The target was arsenate reductase, an enzyme that reduces arsenate to arsenite. The site lay across two helical stretches, their neighbouring loops and a strand.

Target sequence: MALTFYWYPKCGTCRKAKKWLDEHGIAYEAVHIVENPPSKALLKDFYEKSGLPIKRLFNTSGQKYRELGLKDKIPEMSDEEALELLASDGMLIKRPVLAGDAFAMFGFKEDAYEKLLKK

Starting binder, a 124-residue nanobody: QVQLQESGGGLVQTGGSLRLSCKASGRTDIILTTAWSRQAPGKQREFVASIHNLINEEYYSGSVKGRFTVSRDNAKETVYLQMNDLKPEDSAVYYCAAKVILPSSPGLTNQEYWGRGTQVTVSS

Residues are numbered sequentially along each chain, without an antibody numbering scheme. All structures and binding effects were computed, and none was measured.

At the start, the binder's Leu32 and Thr33 in CDR1 and His52 in CDR2 gathered around target loop residue Gly51. Also in CDR2, Leu54 lay against target Lys115 and Leu116, Ile55 against target Met105 and Lys109, and Tyr59 against target Pro53 and Arg56. CDR3 reached target Ala102 and Glu48.

## Step 1: Asn110Arg

Predicted binding to the target was reduced after the Asn110Arg swap in CDR3. Asparagine had hydrogen-bonded to the backbone of target Glu48, which the longer arginine only grazed. Binder Ile101 also left target Ala102, and a new contact between binder Leu108 and target Lys49 apparently did not compensate. The swap was dropped.

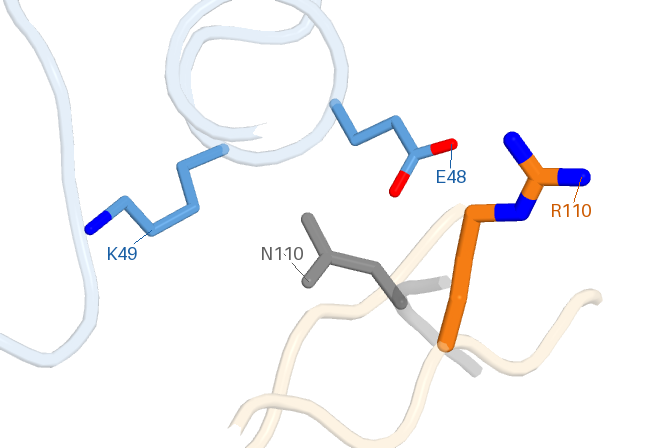
Asn110Arg near target Glu48 and Lys49, with the old side chain in gray, the new one in orange and target residues in blue. In every panel, a dashed line is a polar contact in that particular model; the text follows the consensus of the predictions, so the two can differ.

## Step 2: Leu32Phe

With Leu32Phe, modelled binding stayed about the same. Leucine had rested on target Gly51, whereas the larger ring reached target Ser50, Phe103 and Met105. Other contacts were traded, with binder His52 replacing Ile55 against target Met105, so gains and losses may have cancelled. The starting design was retained.

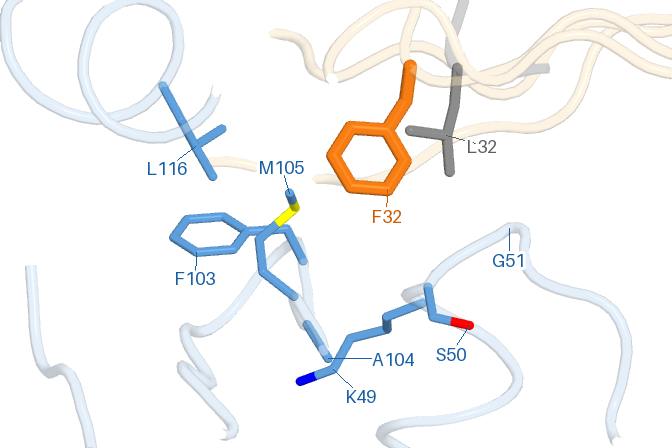
Leu32Phe with target Ser50, Gly51, Phe103 and Met105.

## Step 3: Glu57Tyr

The Glu57Tyr change in CDR2 hurt predicted binding severely. Glutamate had made no stable target contact, and the variant could not be placed reliably, so the contacts did not explain the loss. Removing a negative charge near target Arg56 and Lys109 was one possible cause. Glutamate was kept.

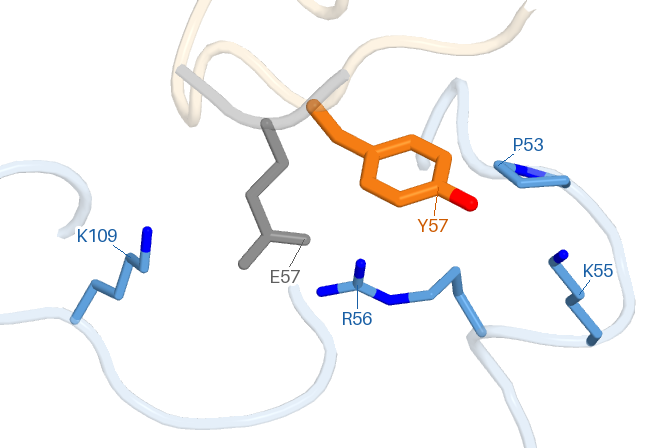
Glu57Tyr with target Pro53, Lys55, Arg56 and Lys109.

## Step 4: Leu32Gly/Tyr59Val/Asn110Asp

In short, the prediction for Leu32Gly/Tyr59Val/Asn110Asp was far worse. No dependable binding arrangement emerged. The swaps removed the side chain lying on target Gly51, shrank the one covering target Pro53 and Arg56, and put a negative charge beside target Glu48. Any of these could have contributed, and all were discarded.

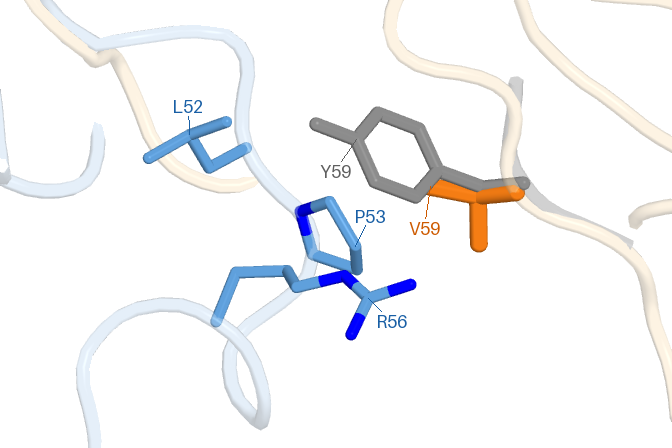
Tyr59Val, overlaid on the earlier design's pose, with target Leu52, Pro53 and Arg56.

## Step 5: Leu108Trp

The Leu108Trp mutant was classed as enhancing predicted affinity. This CDR3 leucine had lacked a consistent partner, but the broad tryptophan ring reached target Met1, plausibly burying more surface. Binder Asn110 moved its hydrogen bond from the backbone of target Glu48 to that of Ala102, while binder Ile55 lost target Met105. The variant became the best design so far.

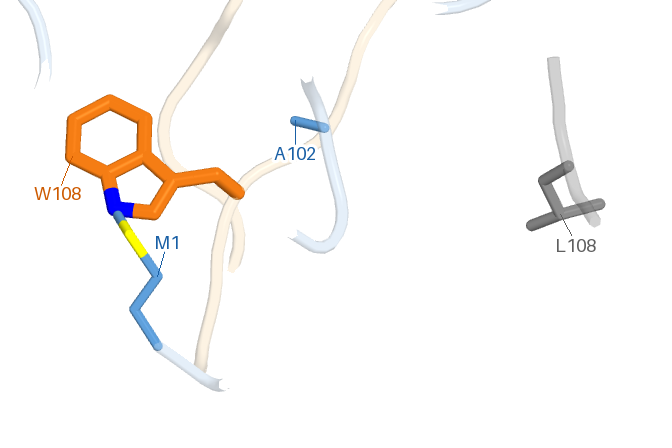
Leu108Trp with target Met1 and Ala102, the old binder overlaid on the new pose.

## Step 6: Leu32Ala/Thr33Asn

After Leu32Ala/Thr33Asn, computed binding fell far below that of the best design so far. Asn33 lay on target Gly51 as threonine had, but Ala32 gave up leucine's light contact with target Lys49, Ser50 and Gly51. That suggested alanine was too short, although the two effects were not separated. Neither swap was kept.

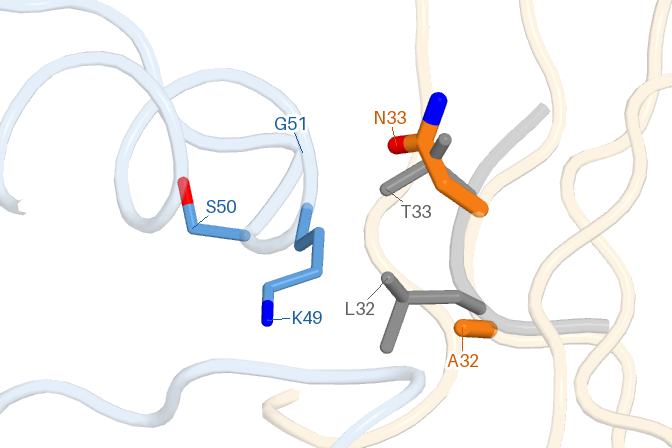
Leu32Ala/Thr33Asn with target Lys49, Ser50 and Gly51.

## Step 7: Asn53Gln/Asn56Tyr/Asn110Tyr

With Asn53Gln/Asn56Tyr/Asn110Tyr, predicted binding went down sharply. The two CDR2 asparagines had only brushed target Lys115, while binder Asn110 had bonded to the backbone of target Ala102. Every replacement was larger, so crowding was possible, but the variant's position was too uncertain to show it. The set was rejected.

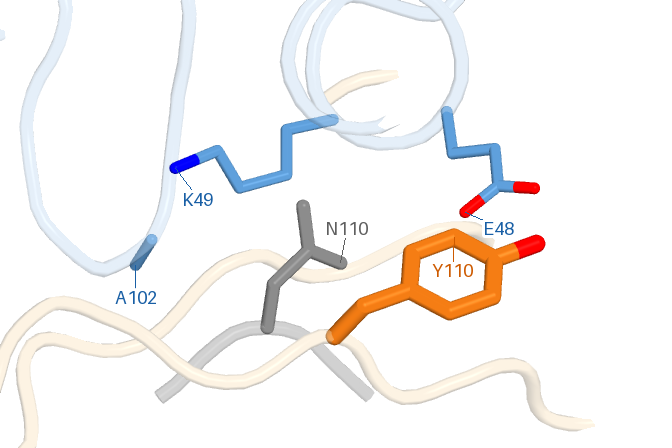
Asn110Tyr, overlaid on the earlier design's pose, with target Glu48, Lys49 and Ala102.

## Step 8: Leu32Thr/Leu54Phe

The Leu32Thr/Leu54Phe change greatly weakened modelled binding and was dropped. It put a shorter, polar residue beside target Gly51 and a rigid ring where binder Leu54 had fitted against target Lys115 and Leu116. Either might have spoiled the fit, but no trustworthy complex was obtained.

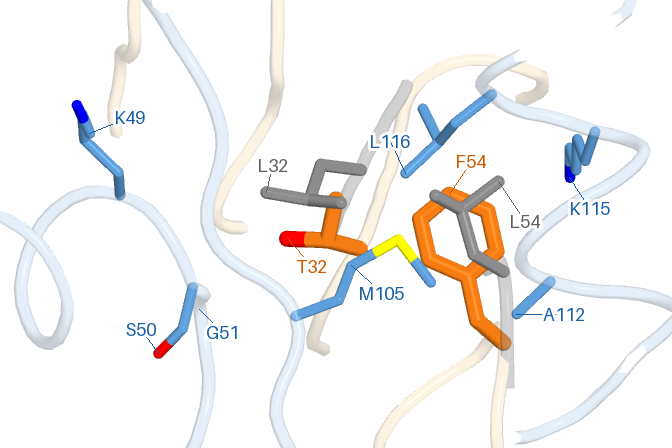
Leu32Thr/Leu54Phe with target Gly51, Met105, Ala112, Lys115 and Leu116.

## Step 9: Leu54Ile/Lys99Arg/Asn110Arg

The Leu54Ile/Lys99Arg/Asn110Arg mutant was predicted to be affinity-enhancing. Isoleucine, which branches closer to the backbone than leucine, kept target Lys115 and Leu116 and added Ala112 on the same helix. Nearby, binder Asn53 gained a backbone hydrogen bond with target Lys115, binder Ile55 regained target Met105, and binder Glu57 formed a salt bridge with target Lys109.

In CDR3, neither arginine held a lasting contact, so position 99 lost target Glu48 and Gly51, and position 110 lost target Ala102. A closer CDR2 fit may have outweighed these losses, but no single swap could be credited. All three were carried forward, including Asn110Arg, which had been unfavourable alone.

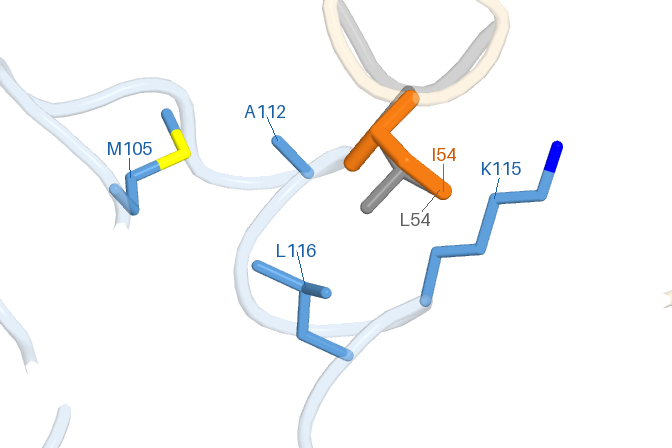
Leu54Ile with target Met105, Ala112, Lys115 and Leu116.

## Step 10: Ile55Leu/Ile101Val

Expected binding to the target was much reduced after Ile55Leu/Ile101Val. Leu55 preserved the contact with target Met105 and the backbone hydrogen bond with Lys109. The shorter Val101 in CDR3 kept target Ala102 but lost Lys49, and binder Tyr59 gained target Leu52. These modest shifts did not account for so large a drop. The pair was set aside.

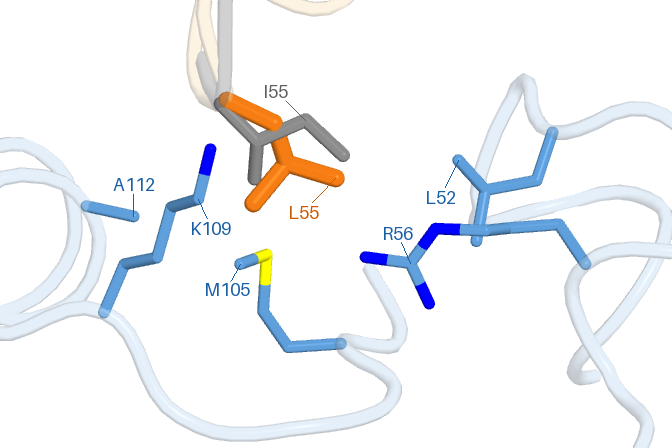
Ile55Leu with target Leu52, Arg56, Met105, Lys109 and Ala112.

## Step 11: Leu32Ala

With Leu32Ala alone, predicted binding went down steeply. Leucine had only skimmed target Lys49, Ser50 and Gly51, yet without it the binder had no well-defined placement. Its bulk may have supported the shape of CDR1 or sheltered the edge of the interface. Leucine stayed.

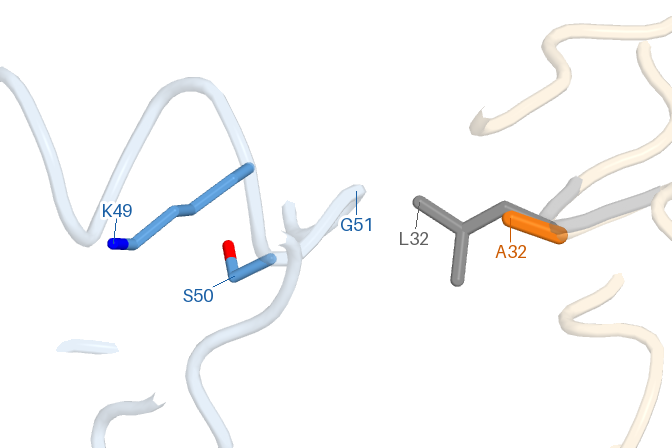
Leu32Ala, overlaid on the earlier design's pose, with target Lys49, Ser50 and Gly51.

## Step 12: Val100Leu/Pro106Gly

The Val100Leu/Pro106Gly change hurt computed binding badly and was discarded. Neither CDR3 position had a persistent target contact before or after. However, binder Ile101 lost target Lys49, binder Pro103 lost target Ala102, and binder Trp108 lost a hydrogen bond to target Asp45. Exchanging rigid proline for flexible glycine, enlarging residue 100, or both may have reshaped the loop.

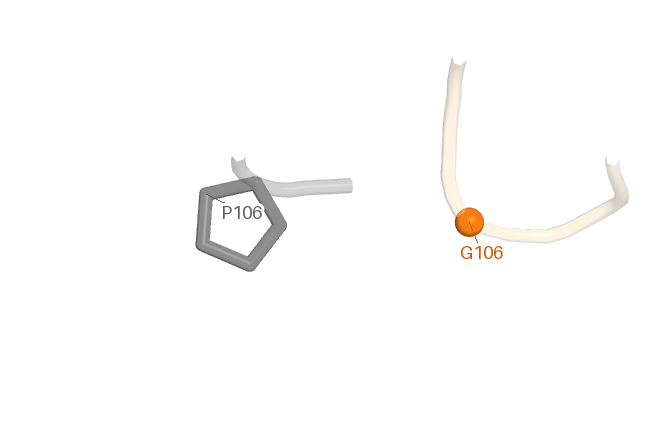
Pro106Gly, the old binder overlaid on the new pose, with no target residue near enough to draw.

## Step 13: Pro103Tyr

In a word, the prediction for Pro103Tyr was worse. This CDR3 proline had sat against target Ala102, whereas tyrosine lay against target Asp101. Giving up a compact nonpolar contact and proline's restraint on the backbone could explain the decline. Proline was retained.

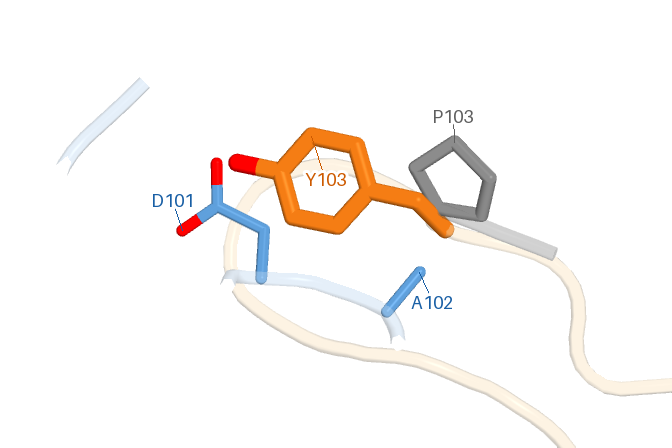
Pro103Tyr with target Asp101 and Ala102.

## Step 14: Asn56Asp/Ile101Val

The Asn56Asp/Ile101Val mutant was classed as raising predicted affinity. Binder Asn56 had made only glancing contact with target Asp111, but the negatively charged aspartate formed a salt bridge with target Lys115. Val101 kept isoleucine's contacts with target Lys49 and Ala102. Binder Ile54 added a backbone hydrogen bond with target Lys115, and binder Glu57 settled against target Lys109.

Charge pairing was a plausible explanation, particularly as Ile101Val had also appeared in a losing pair, but Asn56Asp was not tested alone. The variant became the best design so far.

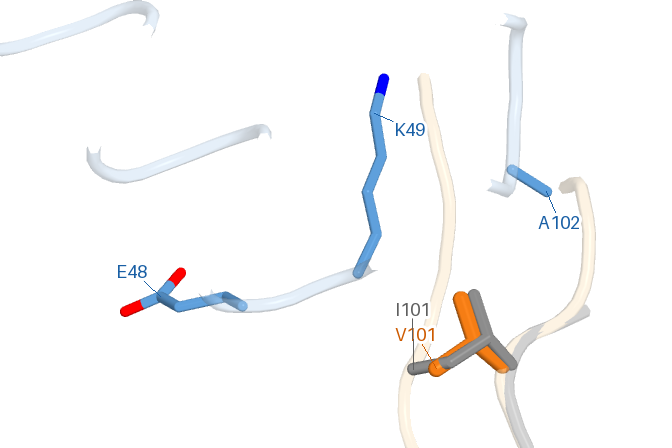
Ile101Val with target Glu48, Lys49 and Ala102.

## Step 15: Val100Leu/Pro103Tyr

Modelled binding was greatly reduced after Val100Leu/Pro103Tyr. Residue 100 still had no regular partner, and residue 103 moved from target Ala102 to Met1 and Lys119. Although binder Arg99 gained a hydrogen bond to the backbone of target Glu48, binder Glu57 lost its salt bridge with target Lys109, and binder Val101 lost target Lys49. Altering CDR3 thus appeared to disturb CDR2 as well. Neither swap was kept.

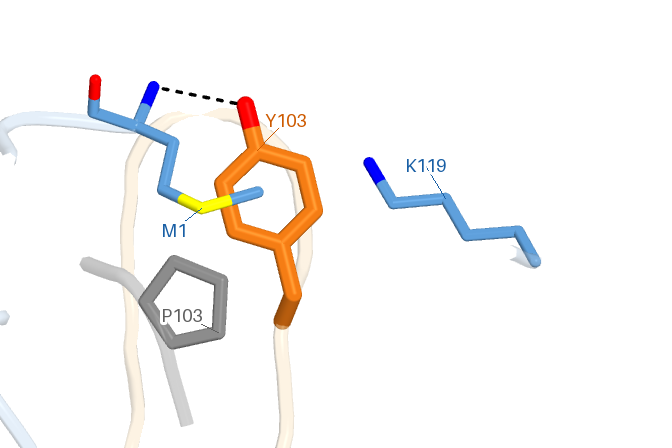
Pro103Tyr with target Met1 and Lys119, the old binder overlaid on the new pose.

## Step 16: Leu32Phe

With Leu32Phe in this background, predicted binding went down sharply. The side chain exchanged target Gly51 for Ser50, Phe103 and Leu116, without the Met105 contact seen when the same swap was neutral in step 2. The remodelled interface may have been less able to accommodate a ring. The swap was rejected.

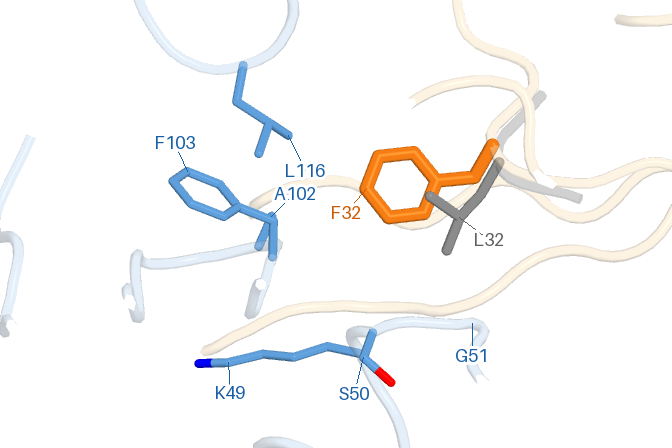
Leu32Phe with target Ser50, Gly51, Phe103 and Leu116.

## Overall best design

The best design came from step 14 and carried Leu54Ile/Asn56Asp/Lys99Arg/Ile101Val/Leu108Trp/Asn110Arg. Its predicted binding was far better than that of the starting design, and its interface was modelled with confidence.

Final sequence: QVQLQESGGGLVQTGGSLRLSCKASGRTDIILTTAWSRQAPGKQREFVASIHNIIDEEYYSGSVKGRFTVSRDNAKETVYLQMNDLKPEDSAVYYCAARVVLPSSPGWTRQEYWGRGTQVTVSS

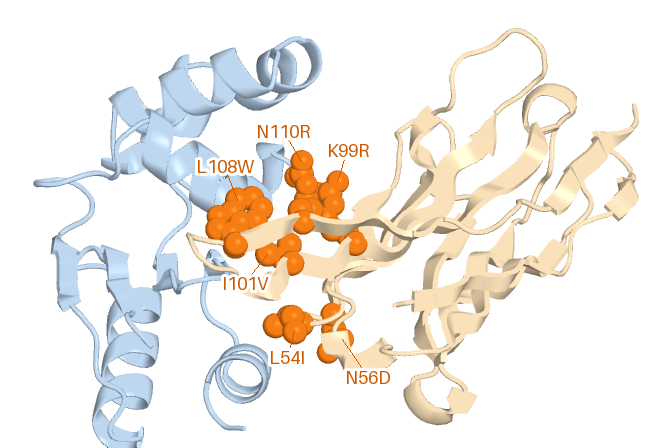
The whole final complex, with the target in pale blue, the binder in pale orange and side chains that differ from the start as orange spheres.

## What the predictions favoured

The predictions favoured a CDR2 that combined branched nonpolar side chains with acidic ones. Binder Ile54 covered target Ala112, Lys115 and Leu116, and binder Ile55 met target Met105, both supported by backbone hydrogen bonds. Binder Asp56 paired with target Lys115, and binder Glu57 with target Arg56 and Lys109. Binder Leu32, Thr33 and His52 surrounded target Gly51, with binder Tyr59 on target Pro53.

In CDR3, they favoured compact nonpolar residues at 101 and 103 against target Ala102. They also favoured tryptophan at 108, which ultimately lay across target Asp45, Glu48, Lys49 and Ala102 and hydrogen-bonded to Asp45. The arginines at binder positions 99 and 110 had no demonstrated benefit of their own.

The binder changes to avoid were shrinking Leu32, enlarging it in the final interface, and replacing Glu57 or Pro103 with tyrosine. Combinations that altered Val100 or Pro106 were also disfavoured, so residues with little direct target contact could not be assumed free to change.